Swapping residues in a nanobody against a Queuovirinae coil containing protein

The target is a coil containing protein from unclassified Queuovirinae, possibly just one domain of it: MQPAGFYRDAKHMIPLGEVSHVEFDQRPDYLNHATIVLTTTTWNADLDCYNNAPYLDGAALEDFMAQYQEYVRIRDAFYFSSPEQ

The starting nanobody, numbered sequentially along the chain as the target is: QVQLQESGGGLVQAGGSLRLSCAASGSTDNIYRMGWYRQAPGKEREFVAGINWDGNAGYADSVKGRFTISRDNAKNTVYLQMNSLKPEDTAVYYCAVKVIEDRYYRYRGYYGYRYWGQGTQVTVSS

Predicted complex (target, then binder):
């Protein structure tokens, strides 16, 4: 059974199972924000932007990362567990 | 960690051409996207051109038709051919790359990072 879950805050509801990757900006002063790229997100090459990609910073990003990492841990326990040899 | 070195900037008269280069070194596996940005005095940094690993390229409206982005994946190098230069193209031009990594520890995830170069000055005089 694939785990389900959403990250929620006042501005966002993000389905954790649809996260393709988390993009960080490596510039100084922005190390604590990220774009959440979903499997449905597309890149507009002429505008250098994603459509339908949440943008998180500060405490929201920290909360998201904790939930995303916990989601991935639970998912991996369901799908990638191996019998003991 | 990725390091970027831009080159090819300089002084050129309006109507002229320049070719910028940006060589990436370090952990360059899985560079997903490369691009050019510029910042003129008193302005915010703006997108100029970008190119995905699959060759899909995009351009800001202000440079479309005049600038061409290309890459050499064997050298991890991106180029910006700038033709028909105008004084408003005067700026520091920065190279940037995005790298996607599969970080596996206890809680696997895919994480992308953007790295910036130091910039190269382009000055277009009348």
């Amino acid at each position: 059974m694939q785990p389900a879950g959403f990250y929620r805050d006042a501005k966002h509801m993000i389905p954790l199972g649809e996260v393709s990757h988390v993009e960080f900006d490596q510039r100084p002063d922005y190390l604590n924000h990220a774009t959440i790229v979903l499997t449905t997100t597309t890149w507009n090459a002429d505008l250098d932007c994603y459509n339908n990609a949440p943008y998180l910073d500060g405490a929201a990003l920290e909360d998201f990362m904790a939930q995303y990492q916990e989601y991935v841990r639970i998912r991996d326990a369901f799908y990638f567990s191996s019998p003991e040899q | 960690q990725v390091q970027l070195q831009e080159s090819g900037g300089g002084l050129v008269q309006a109507g002229g051409s320049l070719r910028l280069s940006c060589a990436a070194s370090g952990s360059t596996d899985n560079i997903y996207r490369m691009g050019w940005y510029r910042q003129a005095p008193g302005k915010e940094r703006e997108f100029v051109a970008g190119i995905n690993w699959d060759g899909n390229a995009g351009y800001a409206d202000s440079v479309k038709g005049r600038f061409t982005i290309s890459r050499d994946n064997a050298k991890n190098t991106v180029y910006l051919q700038m033709n028909s230069l105008k004084p408003e193209d005067t700026a520091v031009y920065y190279c940037a790359v995005k790298v996607i990594e599969d970080r596996y520890y206890r809680y696997r995830g895919y994480y992308g990072y953007r790295y910036w170069g130091q910039g190269t000055q382009v000055t277009v005089s009348s």

All structures and outcomes here are computed, so every verdict comes from a prediction rather than an assay.

Trial 1. R114D ranks far worse than the starting design, which remains the template (the best design so far). Arg114, in the binder's CDR3 loop, only grazes the target's Phe24, Asp25 and Gln26, yet with aspartate there the complex has no reliable predicted arrangement. Such light contacts do not explain so large an effect.

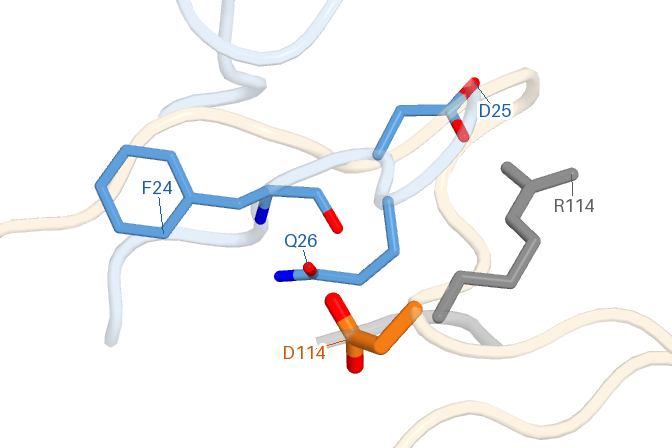
R114D laid onto the template's pose near Phe24, Asp25 and Gln26, with the old side chain gray, the new one orange and target residues blue. Dashes in these pictures mark polar contacts in a single prediction; the text counts only contacts that most of the models share.

Trial 2. G109L leaves the ranking about the same. In CDR3, Gly109 hardly reaches the target's helical Tyr68 and Val72, whereas leucine packs against both. Binder Arg108 now leans on target Phe80 but also nears the like-charged Arg75, and binder Arg114 gains a backbone hydrogen bond to Gln26. Repulsion may cancel the added packing, and the swap is not kept.

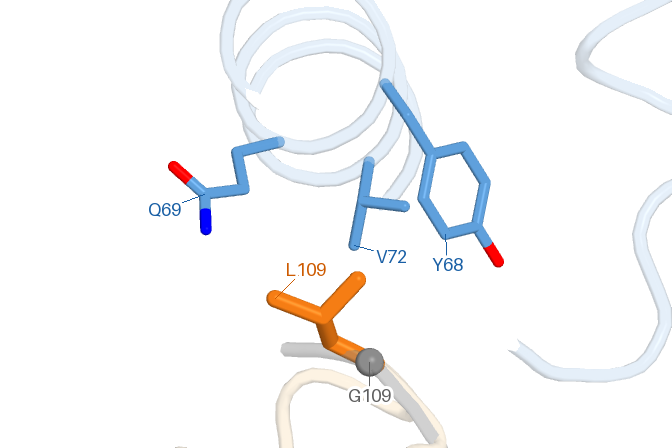
G109L beside target Tyr68, Gln69 and Val72.

Trial 3. G58L brings a large predicted loss. Gly58, in CDR2, skims the target loop at Ala45 and Asp46, and the leucine variant cannot be placed with confidence. The neighbouring binder residue, Tyr59, makes a backbone hydrogen bond to Asp46, a close approach that may leave little room for a side chain at 58.

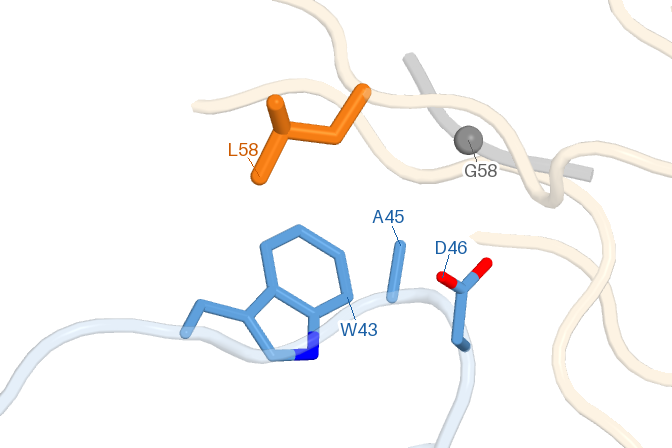
G58L with target Trp43, Ala45 and Asp46.

Trial 4. G58P also ranks far lower. The light touch on target Ala45 and Asp46 again gives way to an uncertain binding mode. Proline is smaller than leucine but restricts the backbone, so the two results suggest that this position needs glycine's small size, its flexibility or both.

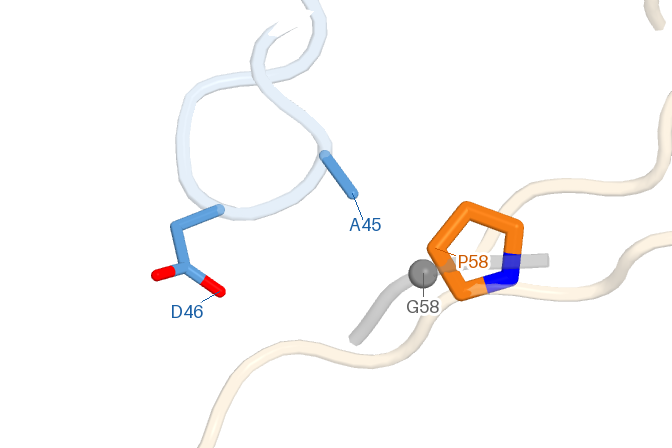
G58P next to target Ala45 and Asp46.

Trial 5. With G50E/Y107N, predicted affinity is far lower. In the template, Gly50 of CDR2 brushes target Trp43, and Tyr107 of CDR3 packs against target Gln69. The variant has no dependable pose. A charge crowded against tryptophan and the loss of an aromatic ring are both plausible causes, and this trial cannot separate them.

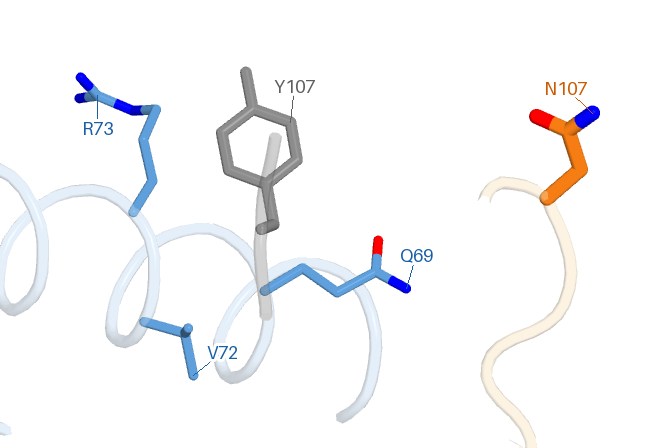
Y107N overlaid on the template's pose, with target Gln69, Val72 and Arg73.

Trial 6. The predicted effect of N52Y/R114D is strongly negative. Asn52 in CDR2 rests on target Trp43, and Arg114 lies loosely along Phe24 to Gln26, but the variant's placement is unresolved. R114D did as much alone in trial 1, so we learn little about tyrosine at 52.

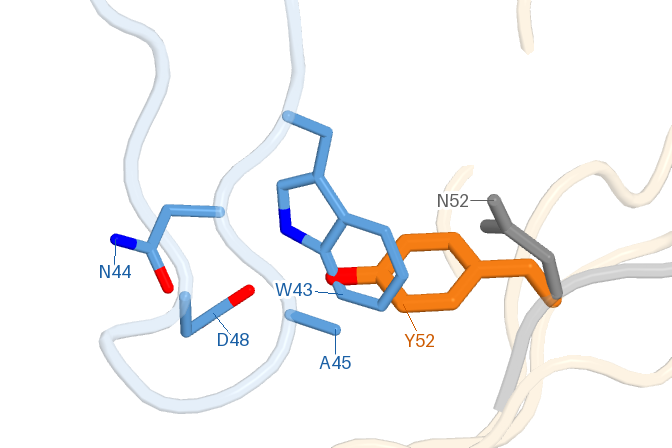
N52Y laid onto the template's pose, near target Trp43, Asn44, Ala45 and Asp48.

Trial 7. R108S/G112D ranks far worse, with no trustworthy pose. Arg108 makes only glancing contact with target Val72 and Asp76. Gly112, also in CDR3, hydrogen bonds backbone to backbone with Val22 and Phe24, like a strand joining a sheet. Aspartate could disturb that pairing, particularly near the target's acidic Glu23, although neither swap is isolated here.

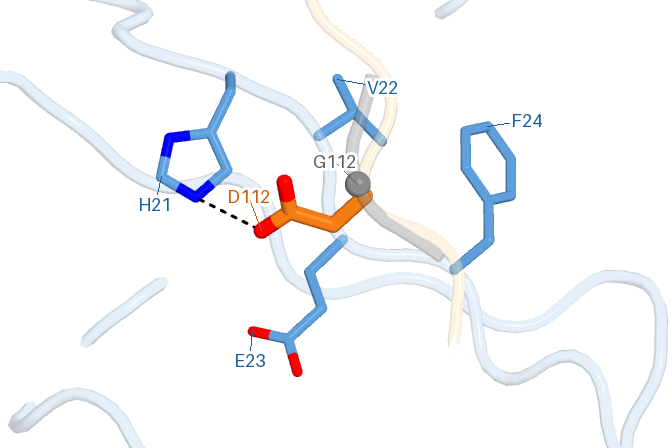
G112D along target His21, Val22, Glu23 and Phe24.

Trial 8. G112Y on its own gives a large predicted loss. The glycine's backbone bonds to target Val22 and Phe24 are replaced by no well-defined interface. Tyrosine has the same backbone bonding groups, so the likely trouble is that its bulk or preferred backbone shape keeps the two chains from meeting closely.

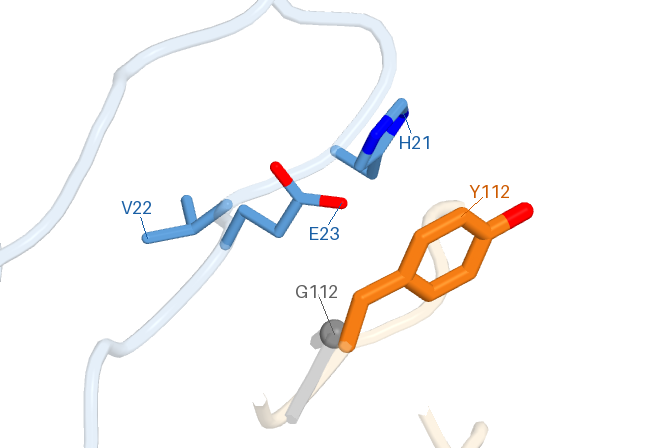
G112Y beside target His21, Val22 and Glu23.

Trial 9. I100S/G112Y ranks far below the template. Ile100 in CDR3 packs against target His21, on the same strand that Gly112 pairs with, and the variant finds no convincing fit. Serine offers less nonpolar surface, but G112Y alone already has this effect, so the cost of I100S is unknown.

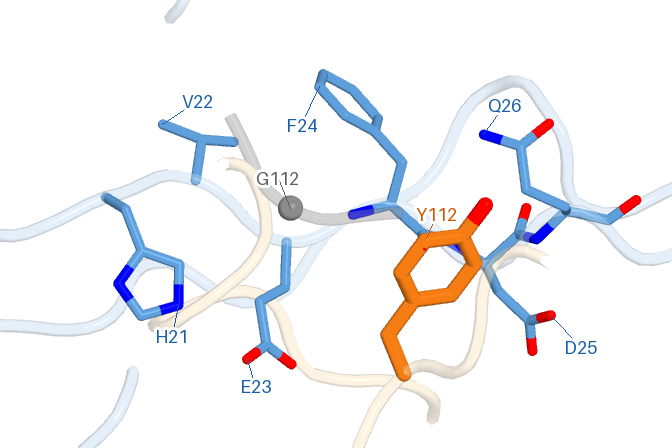
G112Y superposed on the template's pose, with target residues His21 through Gln26.

Trial 10. R33V makes predicted affinity much lower. Arg33, in CDR1, lies against target Trp43 and hydrogen bonds to Tyr50, while the valine variant lacks a credible pose. Arginine can spread its flat, charged tip over an aromatic ring and donate hydrogen bonds at once. Short, nonpolar valine probably fills neither role.

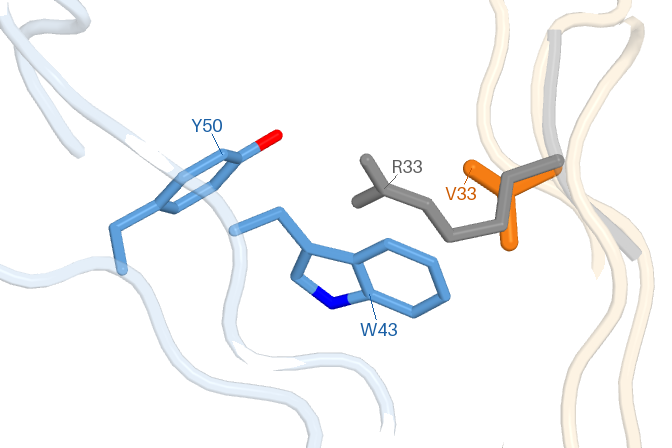
R33V laid onto the template's pose, with target Trp43 and Tyr50.

Trial 11. For K98S the predicted effect is strongly negative. Lys98 of CDR3 packs along target Glu23 and forms a salt bridge with it; with serine, the binder's position becomes uncertain. Serine has neither the reach nor the charge, which suggests that this ion pair helps anchor the loop.

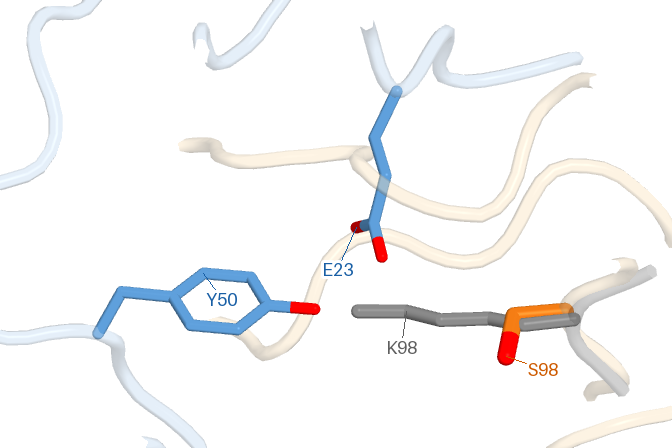
K98S overlaid on the template's pose, with target Glu23 and Tyr50.

Trial 12. N52K/Y113R ranks far better and becomes the template. Lys52 keeps the packing that asparagine had on target Trp43. In CDR3, Tyr113 packed on Phe24 and Gln26, whereas Arg113 has no lasting target contact. Elsewhere, binder Tyr104 now packs on Phe24, Arg108 makes a backbone hydrogen bond to Gln69, and Arg33 gains a salt bridge to Asp48. Lysine may suit the aromatic, acidic loop around Trp43, and removing Tyr113 may let CDR3 resettle, but the credit belongs to the pair.

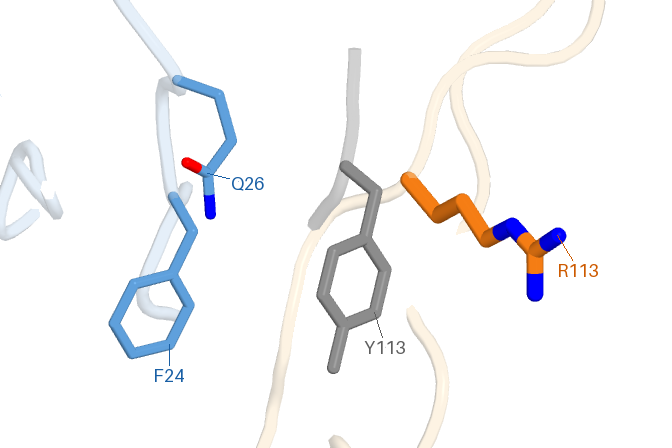
Y113R with target Phe24 and Gln26.

Trial 13. N56Q makes no appreciable difference to the ranking. Asn56 in CDR2 just reaches target Trp43 and Ala45, and the longer glutamine packs on Ala45. A small extra contact with the same amide chemistry appears to add little, so the template keeps asparagine.

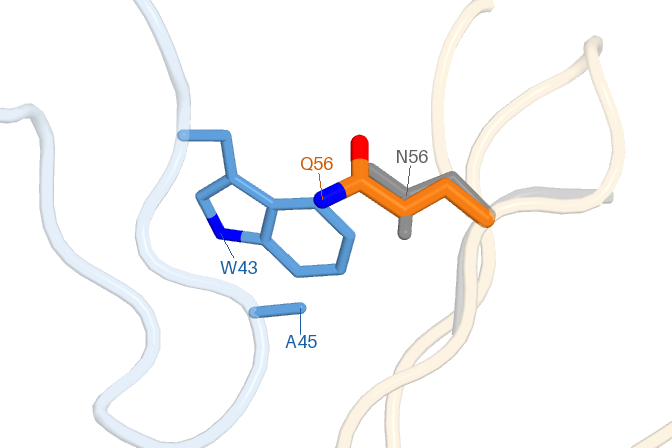
N56Q near target Trp43 and Ala45.

Trial 14. Y59H/Y104N is a large predicted loss. His59 in CDR2 retains tyrosine's backbone hydrogen bond to target Asp46, but Asn104 in CDR3 gives up the packing on Phe24. Binder Tyr107 also leaves Met65, and Arg108 and Tyr111 lose their hydrogen bonds to Gln69, with Arg108 instead lying against Gln69, Val72 and Arg73. The lost contacts cluster in CDR3, which points toward Y104N without isolating it.

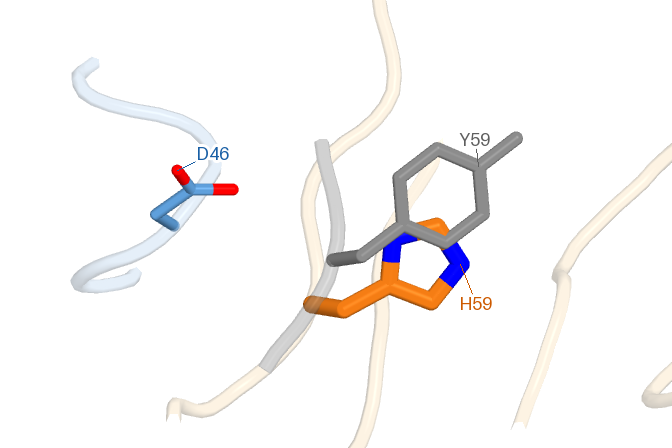
Y59H beside target Asp46.

Trial 15. Y107N ranks far lower than the template. Tyr107 packs on Met65 and Gln69 of the target helix, while asparagine scarcely reaches Gln69. Binder Arg108 loses its backbone bond to Gln69 too, and a new hydrogen bond from binder Tyr32 to target Tyr50 does not compensate. This swap from trial 5, now seen alone, suggests that the ring both covers the helix and steadies its own loop.

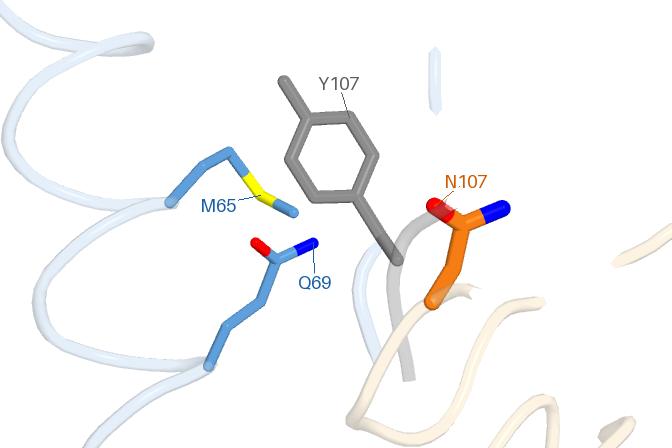
Y107N with target Met65 and Gln69.

Trial 16. Predicted affinity is again far lower with Y107N/R108Q. Asn107 holds no steady contact in place of the packing on target Met65 and Gln69, and Gln108 trades the backbone bond to Gln69 for packing on Val72 and Arg73. Binder Tyr104 comes off Phe24, while Tyr32 bonds to Tyr50 and Lys98 packs on Glu23. Y107N alone is already a large loss, so we can say only that glutamine does not rescue it.

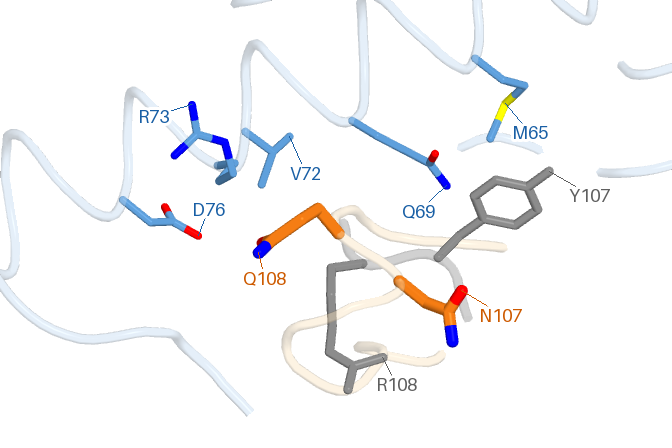
Y107N/R108Q with target Met65, Gln69, Val72, Arg73 and Asp76.

Trial 17. R114D is a predicted gain and is carried into the template. Arg114 by now only grazes target Asp48, and Asp114 makes no persistent contact. The new packing is elsewhere: binder Tyr32 on Tyr50, Lys98 on Glu23 and Tyr107 on Phe24. The same swap ranked far worse in trial 1, before N52K/Y113R. Perhaps aspartate now balances the adjacent Arg113 and helps CDR3 settle, though the contacts do not establish this. A swap's effect can depend on the sequence around it.

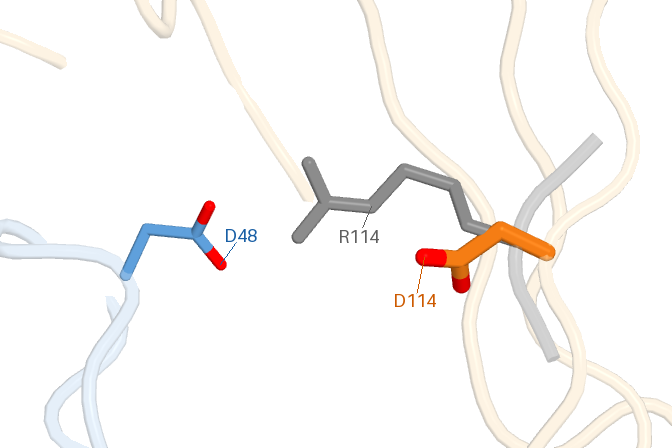
R114D with target Asp48.

Trial 18. R108Y ranks worse and is not kept. Tyrosine packs against target Arg73, but the backbone hydrogen bond that Arg108 made to Gln69 disappears, as does binder Tyr107's packing on Phe24. Losing a backbone bond through a side-chain swap suggests that the ring shifts the loop, costing more than its new contact returns.

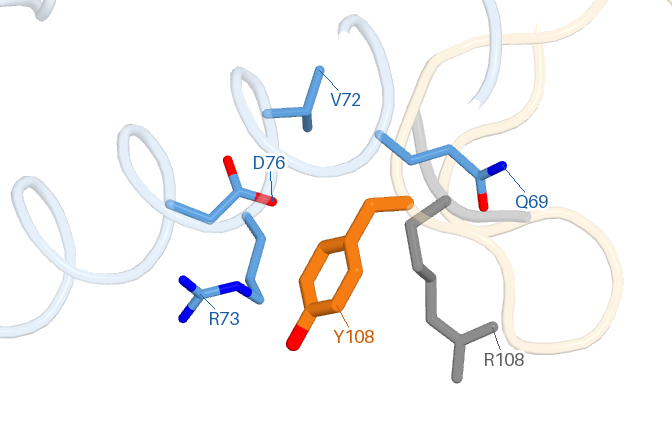
R108Y among target Gln69, Val72, Arg73 and Asp76.

Trial 19. I100P/D114R ranks far worse, and the template stands. Ile100 packed on target His21 and Asp114 had no steady partner; the variant has no reliable pose. Restoring Arg114 only returns to the trial 12 design, which had a defined interface, so proline is the likelier cause. It may both weaken the His21 contact and distort CDR3.

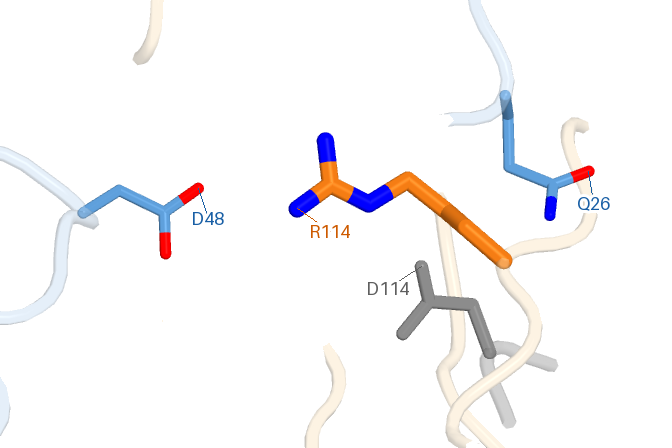
D114R near target Gln26 and Asp48.

The best design overall comes from trial 17. It carries N52K/Y113R/R114D, ranks far better than the start and has a confidently predicted interface: QVQLQESGGGLVQAGGSLRLSCAASGSTDNIYRMGWYRQAPGKEREFVAGIKWDGNAGYADSVKGRFTISRDNAKNTVYLQMNSLKPEDTAVYYCAVKVIEDRYYRYRGYYGRDYWGQGTQVTVSS

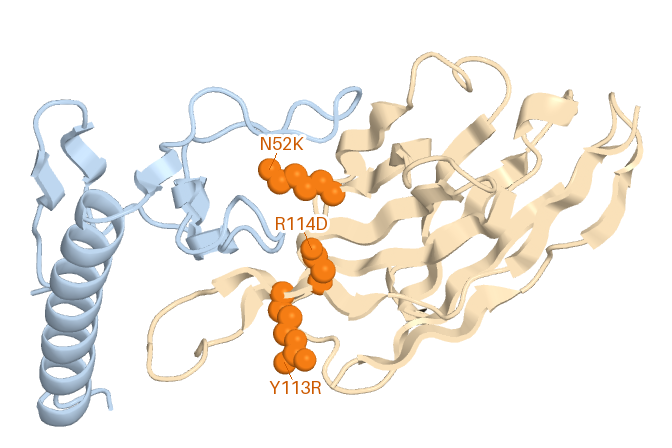
The whole final complex, with the target pale blue, the binder pale orange and the side chains that differ from the start as orange spheres.

Along the target's His21 to Phe24 strand, the predictions favor backbone pairing with Val22 through binder Tyr110 and Gly112, nonpolar Ile100 against His21, and a long, positive Lys98 for Glu23. Over Phe24 and the helix bearing Met65, Tyr68 and Gln69, they favor aromatic cover from Tyr104, Tyr107 and Tyr111. Only Tyr107 of these three is tested alone, and Tyr111 is never swapped. Arginine is preferred to tyrosine at 108, where it makes a backbone bond to Gln69.

At the target loop from Trp43 to Tyr50, the favored design offers positive side chains and hydrogen bonds. Binder Arg33 engages Trp43, Asp48 and Tyr50, Lys52 rests on Trp43, and Tyr59 bonds to Asp46, with glycine preferred at 58. The untested framework residues add to this, Tyr37 and Phe47 meeting Asp48 and Lys64 pairing with Asp46. Lys52 and Arg113 are supported only as a pair, and Asp114 only in their company.

The predictions argue against replacing Gly58 or Gly112 with anything bulky, putting proline at 58 or probably 100, and shortening Arg33, Lys98 or Tyr107. Extra packing at 56 or 109 brings no predicted gain, so the favored designs preserve the central contacts rather than simply adding new ones.